The target was a DUF192 domain-containing protein from the Parcubacteria group. Its site combined a short helix, carrying both hydrophobic and charged side chains, with neighbouring strands and loops rich in aromatic residues.

Target sequence: MGGEVFVYDVADTYLLREQGLSGRDQLDPGSGMIFVFPKDDQYGFWMKDMRFSIDIIWLDSRYRIVDVKKDATPASYPEIFSPSQSARYVAEVRAGFFEERHLKIGDTLEILR

The starting design was an 88-residue minibinder: LKLKPRDYSKKEIRELLKILAEEPLSSKESQEDVYDALDILLNNAERNDIELSKEDWALIRKIKRRLAEAGFERFKYEINDPKPKVYQ

The binder met this site mainly in two places. Its second helix lay against target Tyr14 and Leu15, while its C-terminal tail ran alongside the target loop bearing Gly44 and Trp46. All structures and binding changes described here were computed, and none was measured. Each candidate was made from the best design so far, the incumbent.

Predicted affinity for the D81A variant stayed about the same. Binder Asp81, in the loop leading to the tail, only grazed target Trp46, and alanine just brushed Trp46 and Glu18. A backbone hydrogen bond between binder Gln88 and target Arg17 disappeared at no evident cost. The carboxylate seemed to contribute little, and the starting design remained the incumbent.

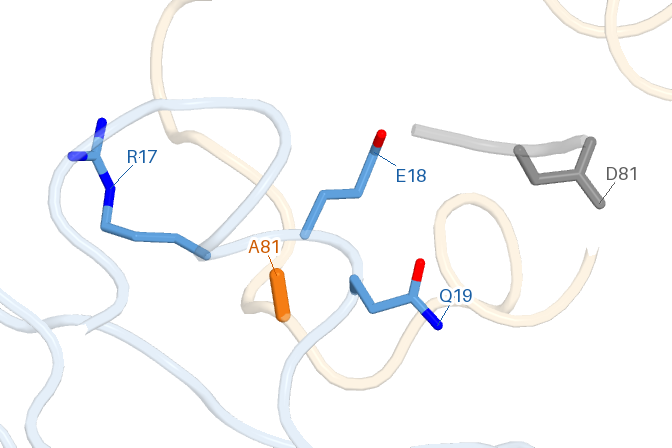
D81A near target Arg17, Glu18 and Gln19, with the old binder laid onto the new pose, the old side chain in gray, the new one in orange and target residues in blue. The close-ups each come from a single predicted structure, whose polar contacts are dashed; the text counts only contacts that most of the models share.

A different swap was made at the same position, D81L, and the outcome for modelled binding was a decline. Where aspartate had skimmed target Trp46, the leucine candidate could not be placed reliably. Since alanine had been tolerated, added bulk was a likelier cause than lost charge, though there were no contacts to confirm it.

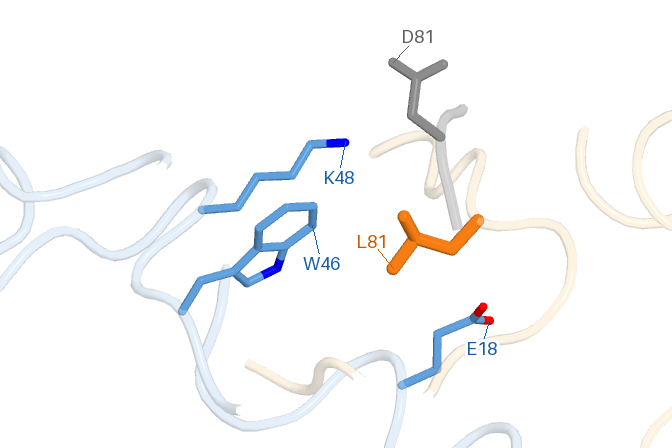
D81L with target Glu18, Trp46 and Lys48.

Given N43D+E46R, the binder was expected to bind far worse. Both positions lay on its second helix. Asn43 had rested against target Thr13 and Tyr14 and hydrogen-bonded to the Tyr14 backbone and to Arg17, while Glu46 had touched target Tyr14 and Pro38 and formed a salt bridge with Arg17. No trustworthy complex emerged. Putting arginine opposite arginine plausibly turned attraction into repulsion, but the effects of the two swaps could not be separated.

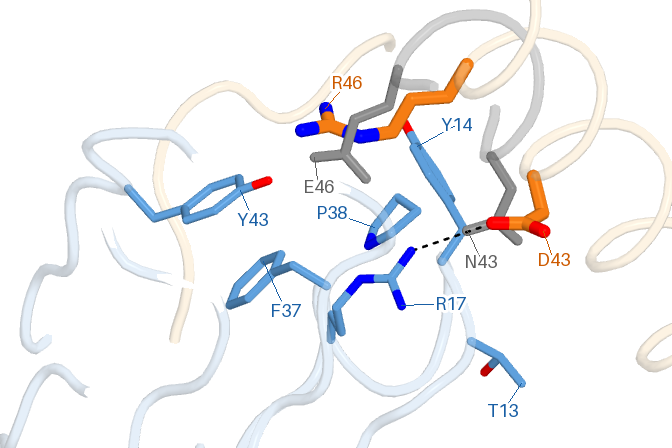
N43D+E46R with target Thr13, Tyr14, Arg17 and Pro38.

The E46D variant was one to drop, with weaker predicted binding. Aspartate kept the salt bridge to target Arg17 and the contact with Tyr14, but no longer reached Pro38. In the tail, binder Tyr87 lost touch with target Tyr14, and Gln88 lost hydrogen bonds to the backbone of target Arg17 and Glu18. Charge alone was apparently insufficient, and glutamate's extra methylene seemed to matter too.

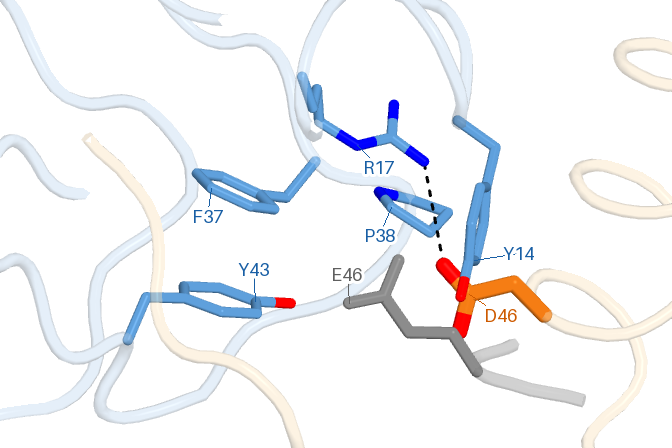
E46D with target Tyr14, Arg17 and Pro38.

Computed affinity for the L42W variant fell steeply. Binder Leu42, on the second helix, had nestled against target Tyr14 and Leu15, and with tryptophan there the binder had no dependable placement. I inferred that an indole was too large for a spot where the two helices already met closely.

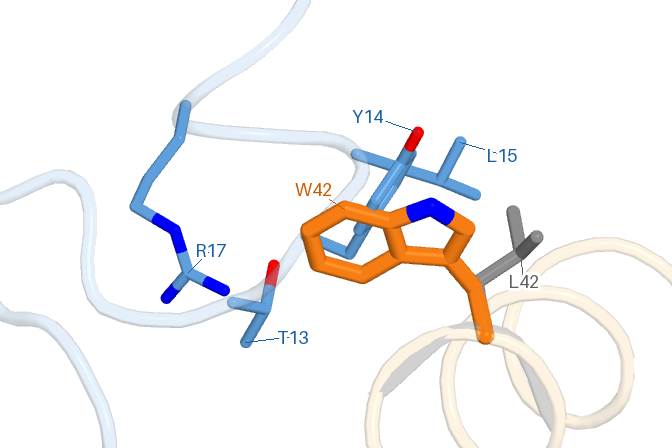
L42W laid onto the earlier design's pose, with target Thr13, Tyr14, Leu15 and Arg17.

The next change was Y77F+Y87M, and the predicted outcome was essentially unchanged binding. In the binder's long terminal loop, Phe77 still lay against target Gly23 and also reached Asp49. Met87 kept the backbone hydrogen bonds to target Gly44 and Trp46 and the packing against Arg17, Phe37 and Phe45, but gave up Tyr14 and Tyr43. Neighbouring binder Gln88 also shed hydrogen bonds. A flexible hydrophobe could apparently stand in for the ring, unless one swap was masking the other. The incumbent stayed.

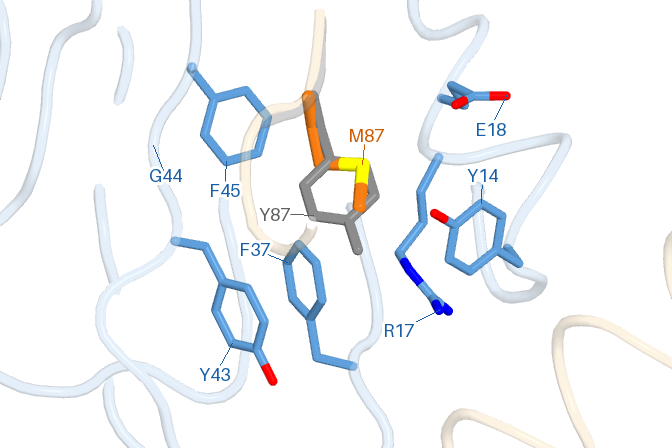
Y87M with target Tyr14, Arg17, Phe37, Tyr43 and Phe45.

With K64H+Y87F, the binder was expected to bind better. On its third helix, Lys64 had formed a salt bridge with target Glu18, whereas histidine both hydrogen-bonded to that glutamate and packed against it. Phe87 retained the tyrosine's backbone bonds and its contacts with target Tyr14, Arg17, Phe37, Tyr43 and Phe45, and added Glu18. Meanwhile binder Asn43 drew away from target Thr13, binder Phe75 left target Leu15, and binder Gln88 lost its backbone bond to target Leu21. Closer packing around Glu18 may have outweighed those losses, although neither swap could be credited alone. Both were carried forward in the new incumbent.

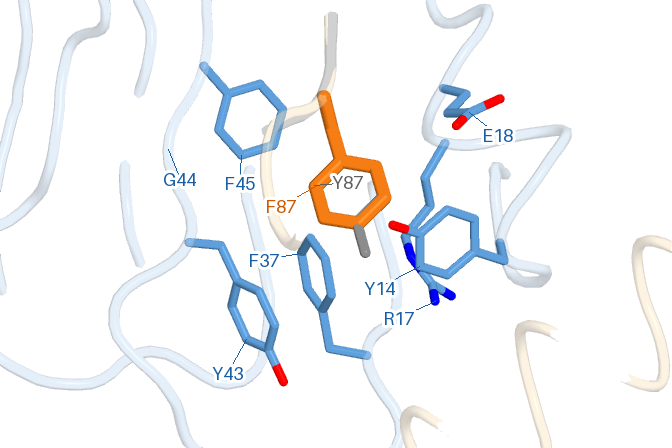
Y87F with target Tyr14, Arg17, Glu18, Phe37, Tyr43 and Phe45.

The E78S variant was a keeper, predicted to bind better. This binder loop position made only glancing contact with target Lys48 and Asp49, before and after, and the one gain was that binder Asn43 settled back against target Thr13. Removing a negative charge near Asp49 may have eased some repulsion, but the contacts did not really explain the result. Ser78 joined His64 and Phe87 in the incumbent.

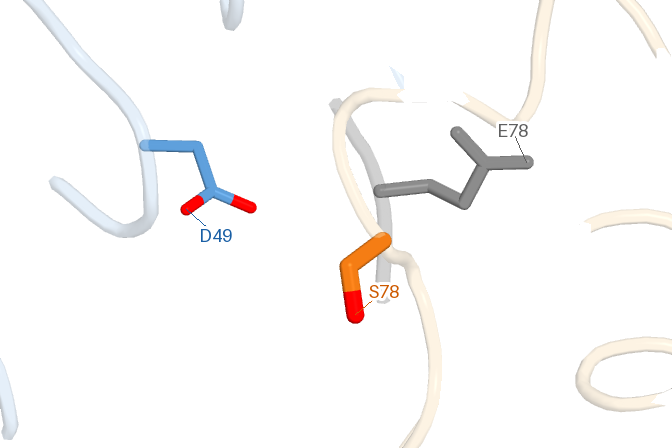
E78S with target Asp49.

Predicted affinity for the L42N variant dropped sharply. The leucine's packing against target Tyr14 and Leu15 gave way to a complex too uncertain to interpret. Asparagine is close to leucine in size, but its amide is costly to bury without hydrogen-bond partners. Taken with the tryptophan result, this suggested that binder position 42 needed both a nonpolar surface and a suitable shape.

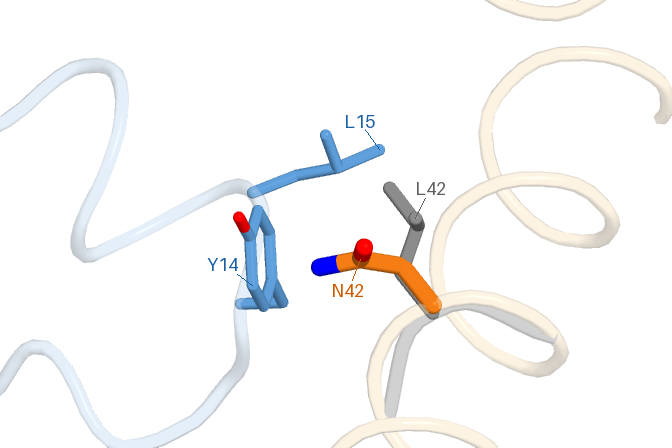
L42N laid onto the earlier design's pose, with target Tyr14 and Leu15.

The swap E46M was made, and the outcome was a large decline in modelled binding. Methionine has roughly the reach of glutamate, so in principle it could cover target Tyr14 and Pro38, but it cannot form a salt bridge with Arg17. The candidate found no convincing position on the target, leaving the lost charge pair as a reasonable inference only.

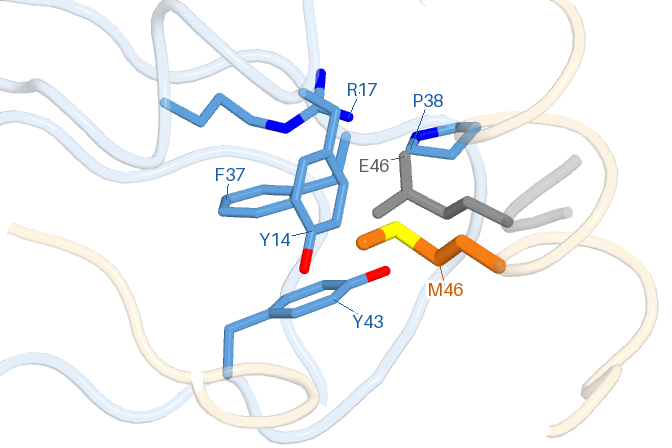
E46M with target Tyr14, Arg17 and Pro38.

Given E46M+D81N, the binder was expected to bind far worse than the incumbent. Binder Asp81 had only skirted target Trp46 and Lys48, whereas Glu46 had been paired with target Arg17. Neither new side chain could be located with confidence. E46M had been very damaging by itself, and the conservative loop swap evidently did not rescue it.

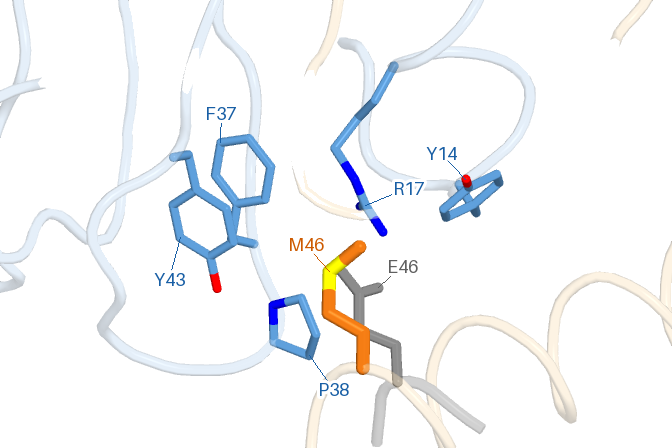
E46M with target Tyr14, Arg17, Phe37 and Pro38.

The E46M+R74Q variant was set aside, its predicted binding much weaker. Binder Arg74, in the loop after the third helix, had hydrogen-bonded to target Gln19 through its backbone, something glutamine could also do in principle. With no reliable structure, I could not tell whether that bond survived. Losing Glu46 was enough to account for the result, so little was learned about position 74.

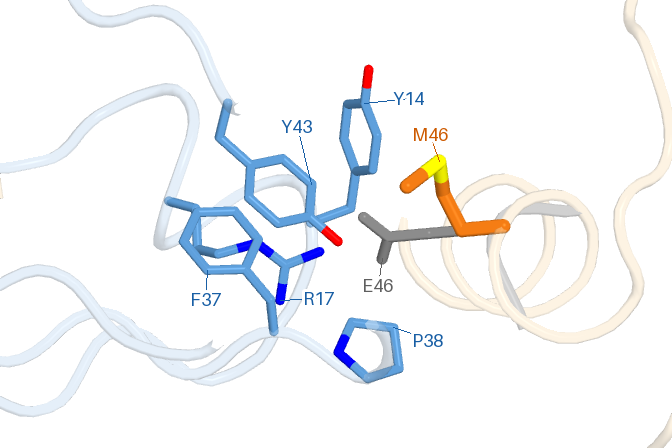
E46M laid onto the earlier design's pose, with target Tyr14, Arg17 and Pro38.

Computed affinity for the R74Y+D81Y variant went down a long way. The original binder residues had offered only the backbone bond to target Gln19 and light touches on Trp46 and Lys48, yet with the tyrosines the complex became uncertain. Those modest contacts did not explain so large a loss. Bulky rings may have disturbed the loop that delivered the tail to the target, which would agree with D81L, though either swap could have been responsible.

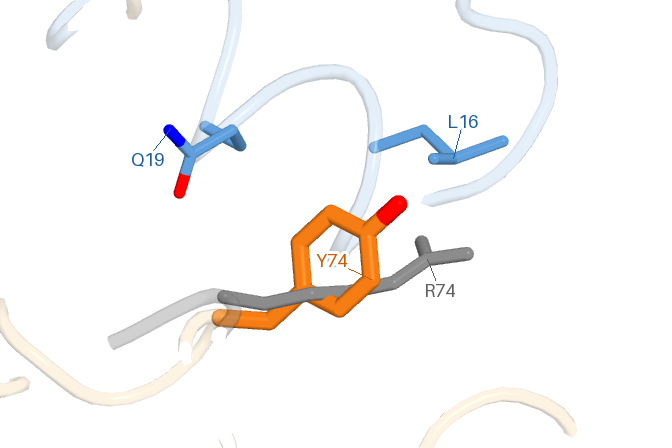
R74Y with target Leu16 and Gln19.

The binder was changed by E46M+H64K, and the predicted outcome was a decline. Met46 lay against target Tyr14 and Pro38 as glutamate had, but lacked the salt bridge to Arg17. Lys64 traded the histidine's packing and hydrogen bond for the original salt bridge with target Glu18. Binder Asn43 gained a hydrogen bond to target Arg17, and binder Tyr77 moved from target Gly23 to Glu18 and Gln19. These adjustments may have been why the loss was milder than in the other E46M candidates, but packing at position 46 still did not appear to replace the charge.

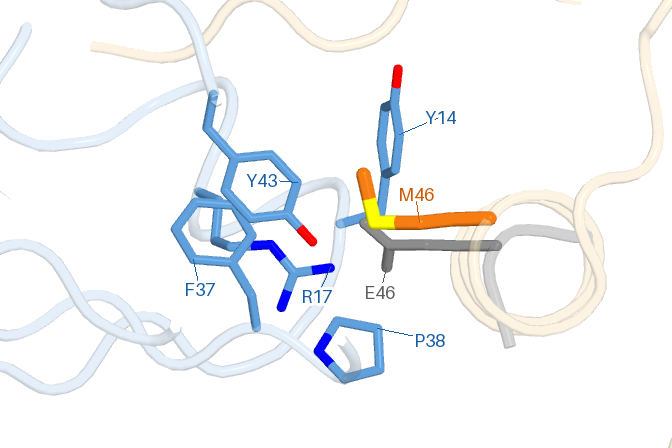
E46M with target Tyr14, Arg17, Pro38 and Tyr43.

Predicted affinity for the Q88G variant held roughly level. The binder's terminal glutamine had touched target Gln19, Ser22, Trp46 and Lys48 and hydrogen-bonded to the Lys48 backbone. Glycine kept only the backbone bond to target Arg17. A side chain at the end of a chain is often mobile, so its contacts may have been worth less than they looked in a static model. The incumbent kept its glutamine.

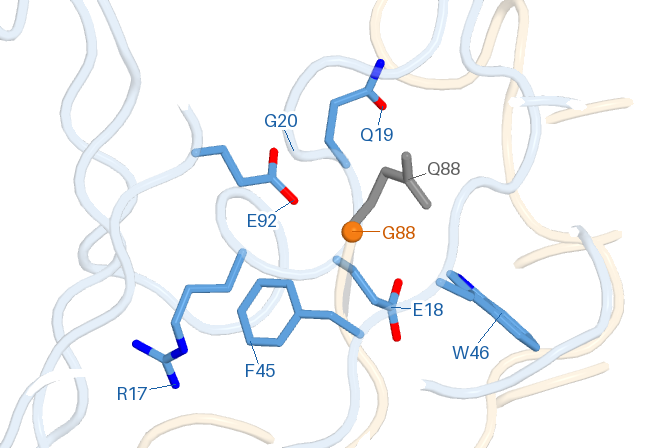
Q88G with target Arg17, Gln19 and Trp46.

The swaps L42M+E46S were made together, and modelled binding declined severely. They replaced the second helix's branched hydrophobe against target Tyr14 and Leu15 and removed its acidic partner for Arg17. No credible bound arrangement resulted. Both positions had already proved sensitive, but neither of these substitutions was tested alone, so I could not divide the blame.

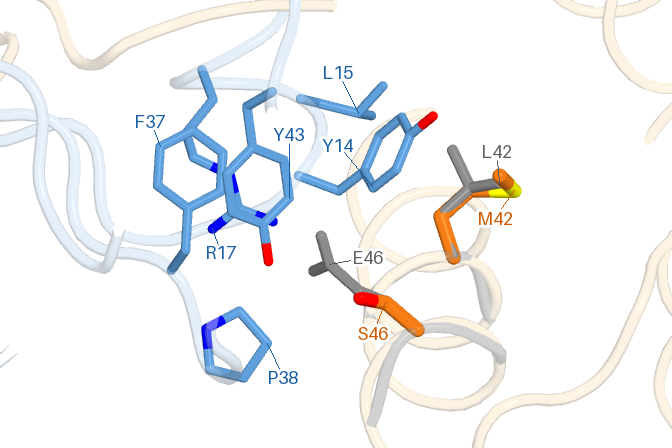
L42M+E46S laid onto the earlier design's pose, with target Tyr14, Leu15, Arg17 and Pro38.

With K85F, the binder was expected to bind much worse. In the tail, Lys85 had lain against target Asp41, formed a salt bridge with it and made a backbone hydrogen bond with Gly44. Phenylalanine lost all of these and instead met target Tyr14, through packing and a hydrogen bond from its own backbone. Binder Glu46 lost its contact with that tyrosine, while binder Val86 reached target Phe45 and the backbone of binder Asp81 bonded to target Lys48. The tail seemed to have shifted, suggesting that the lysine had helped hold it in register.

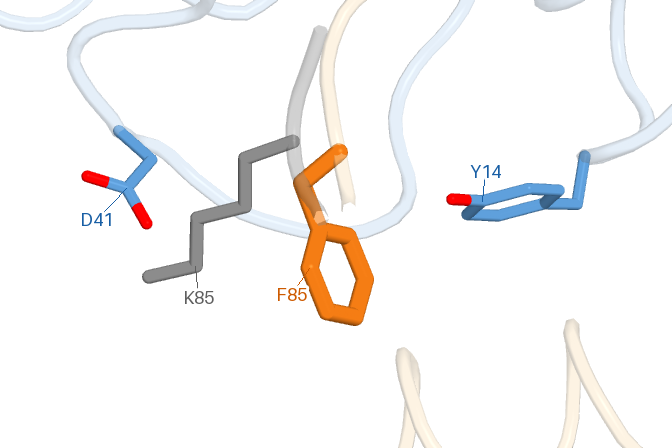
K85F with target Tyr14 and Asp41.

The R74F+N80E variant was dropped, with poorer predicted binding. Binder Phe74 packed against target Gln19 in place of the arginine's backbone hydrogen bond. Binder position 80 only brushed target Lys48, whether as asparagine or glutamate, so no salt bridge appeared, although binder Ser78 gained a hydrogen bond to target Ser22. The lost bond to Gln19 or the added negative charge in the loop could each have been at fault.

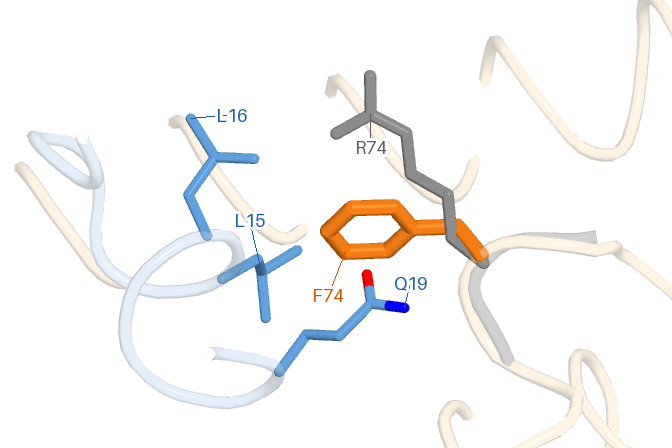
R74F with target Leu15, Leu16 and Gln19.

The best design overall carried K64H+E78S+Y87F. Its predicted binding was far better than that of the starting design, and its interface was modelled with moderate confidence.

Final sequence: LKLKPRDYSKKEIRELLKILAEEPLSSKESQEDVYDALDILLNNAERNDIELSKEDWALIRKIHRRLAEAGFERFKYSINDPKPKVFQ

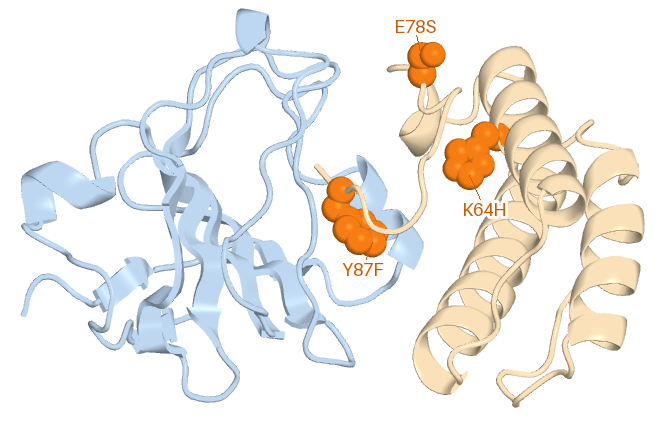
The whole final complex, with the target in pale blue, the binder in pale orange and the side chains changed by K64H+E78S+Y87F as orange spheres.

The predictions favored a binder that held the target's short helix with a helix of its own and laid an extended tail along target Gly44 and Trp46. On the binder helix, position 42 wanted a medium-sized hydrophobe, leucine, against target Tyr14 and Leu15. Position 46 wanted glutamate, with the charge to pair with target Arg17 and the length to reach Pro38. Binder Tyr35, Leu38 and Asp39 completed the patch around target Leu15, although they were never varied.

In the tail, the predictions favored lysine at 85, facing target Asp41, and a sizeable hydrophobic residue at 87 against target Phe37 and Phe45. Phenylalanine there did best, in combination with histidine at 64 beside target Glu18. Serine was preferred to glutamate at binder position 78, while the side chain at 88 appeared dispensable. The things to avoid were a very large or polar residue at 42, a shortened or missing acid at 46, an aromatic replacement for Lys85 and, more tentatively, bulky hydrophobic side chains at loop positions 74 and 81.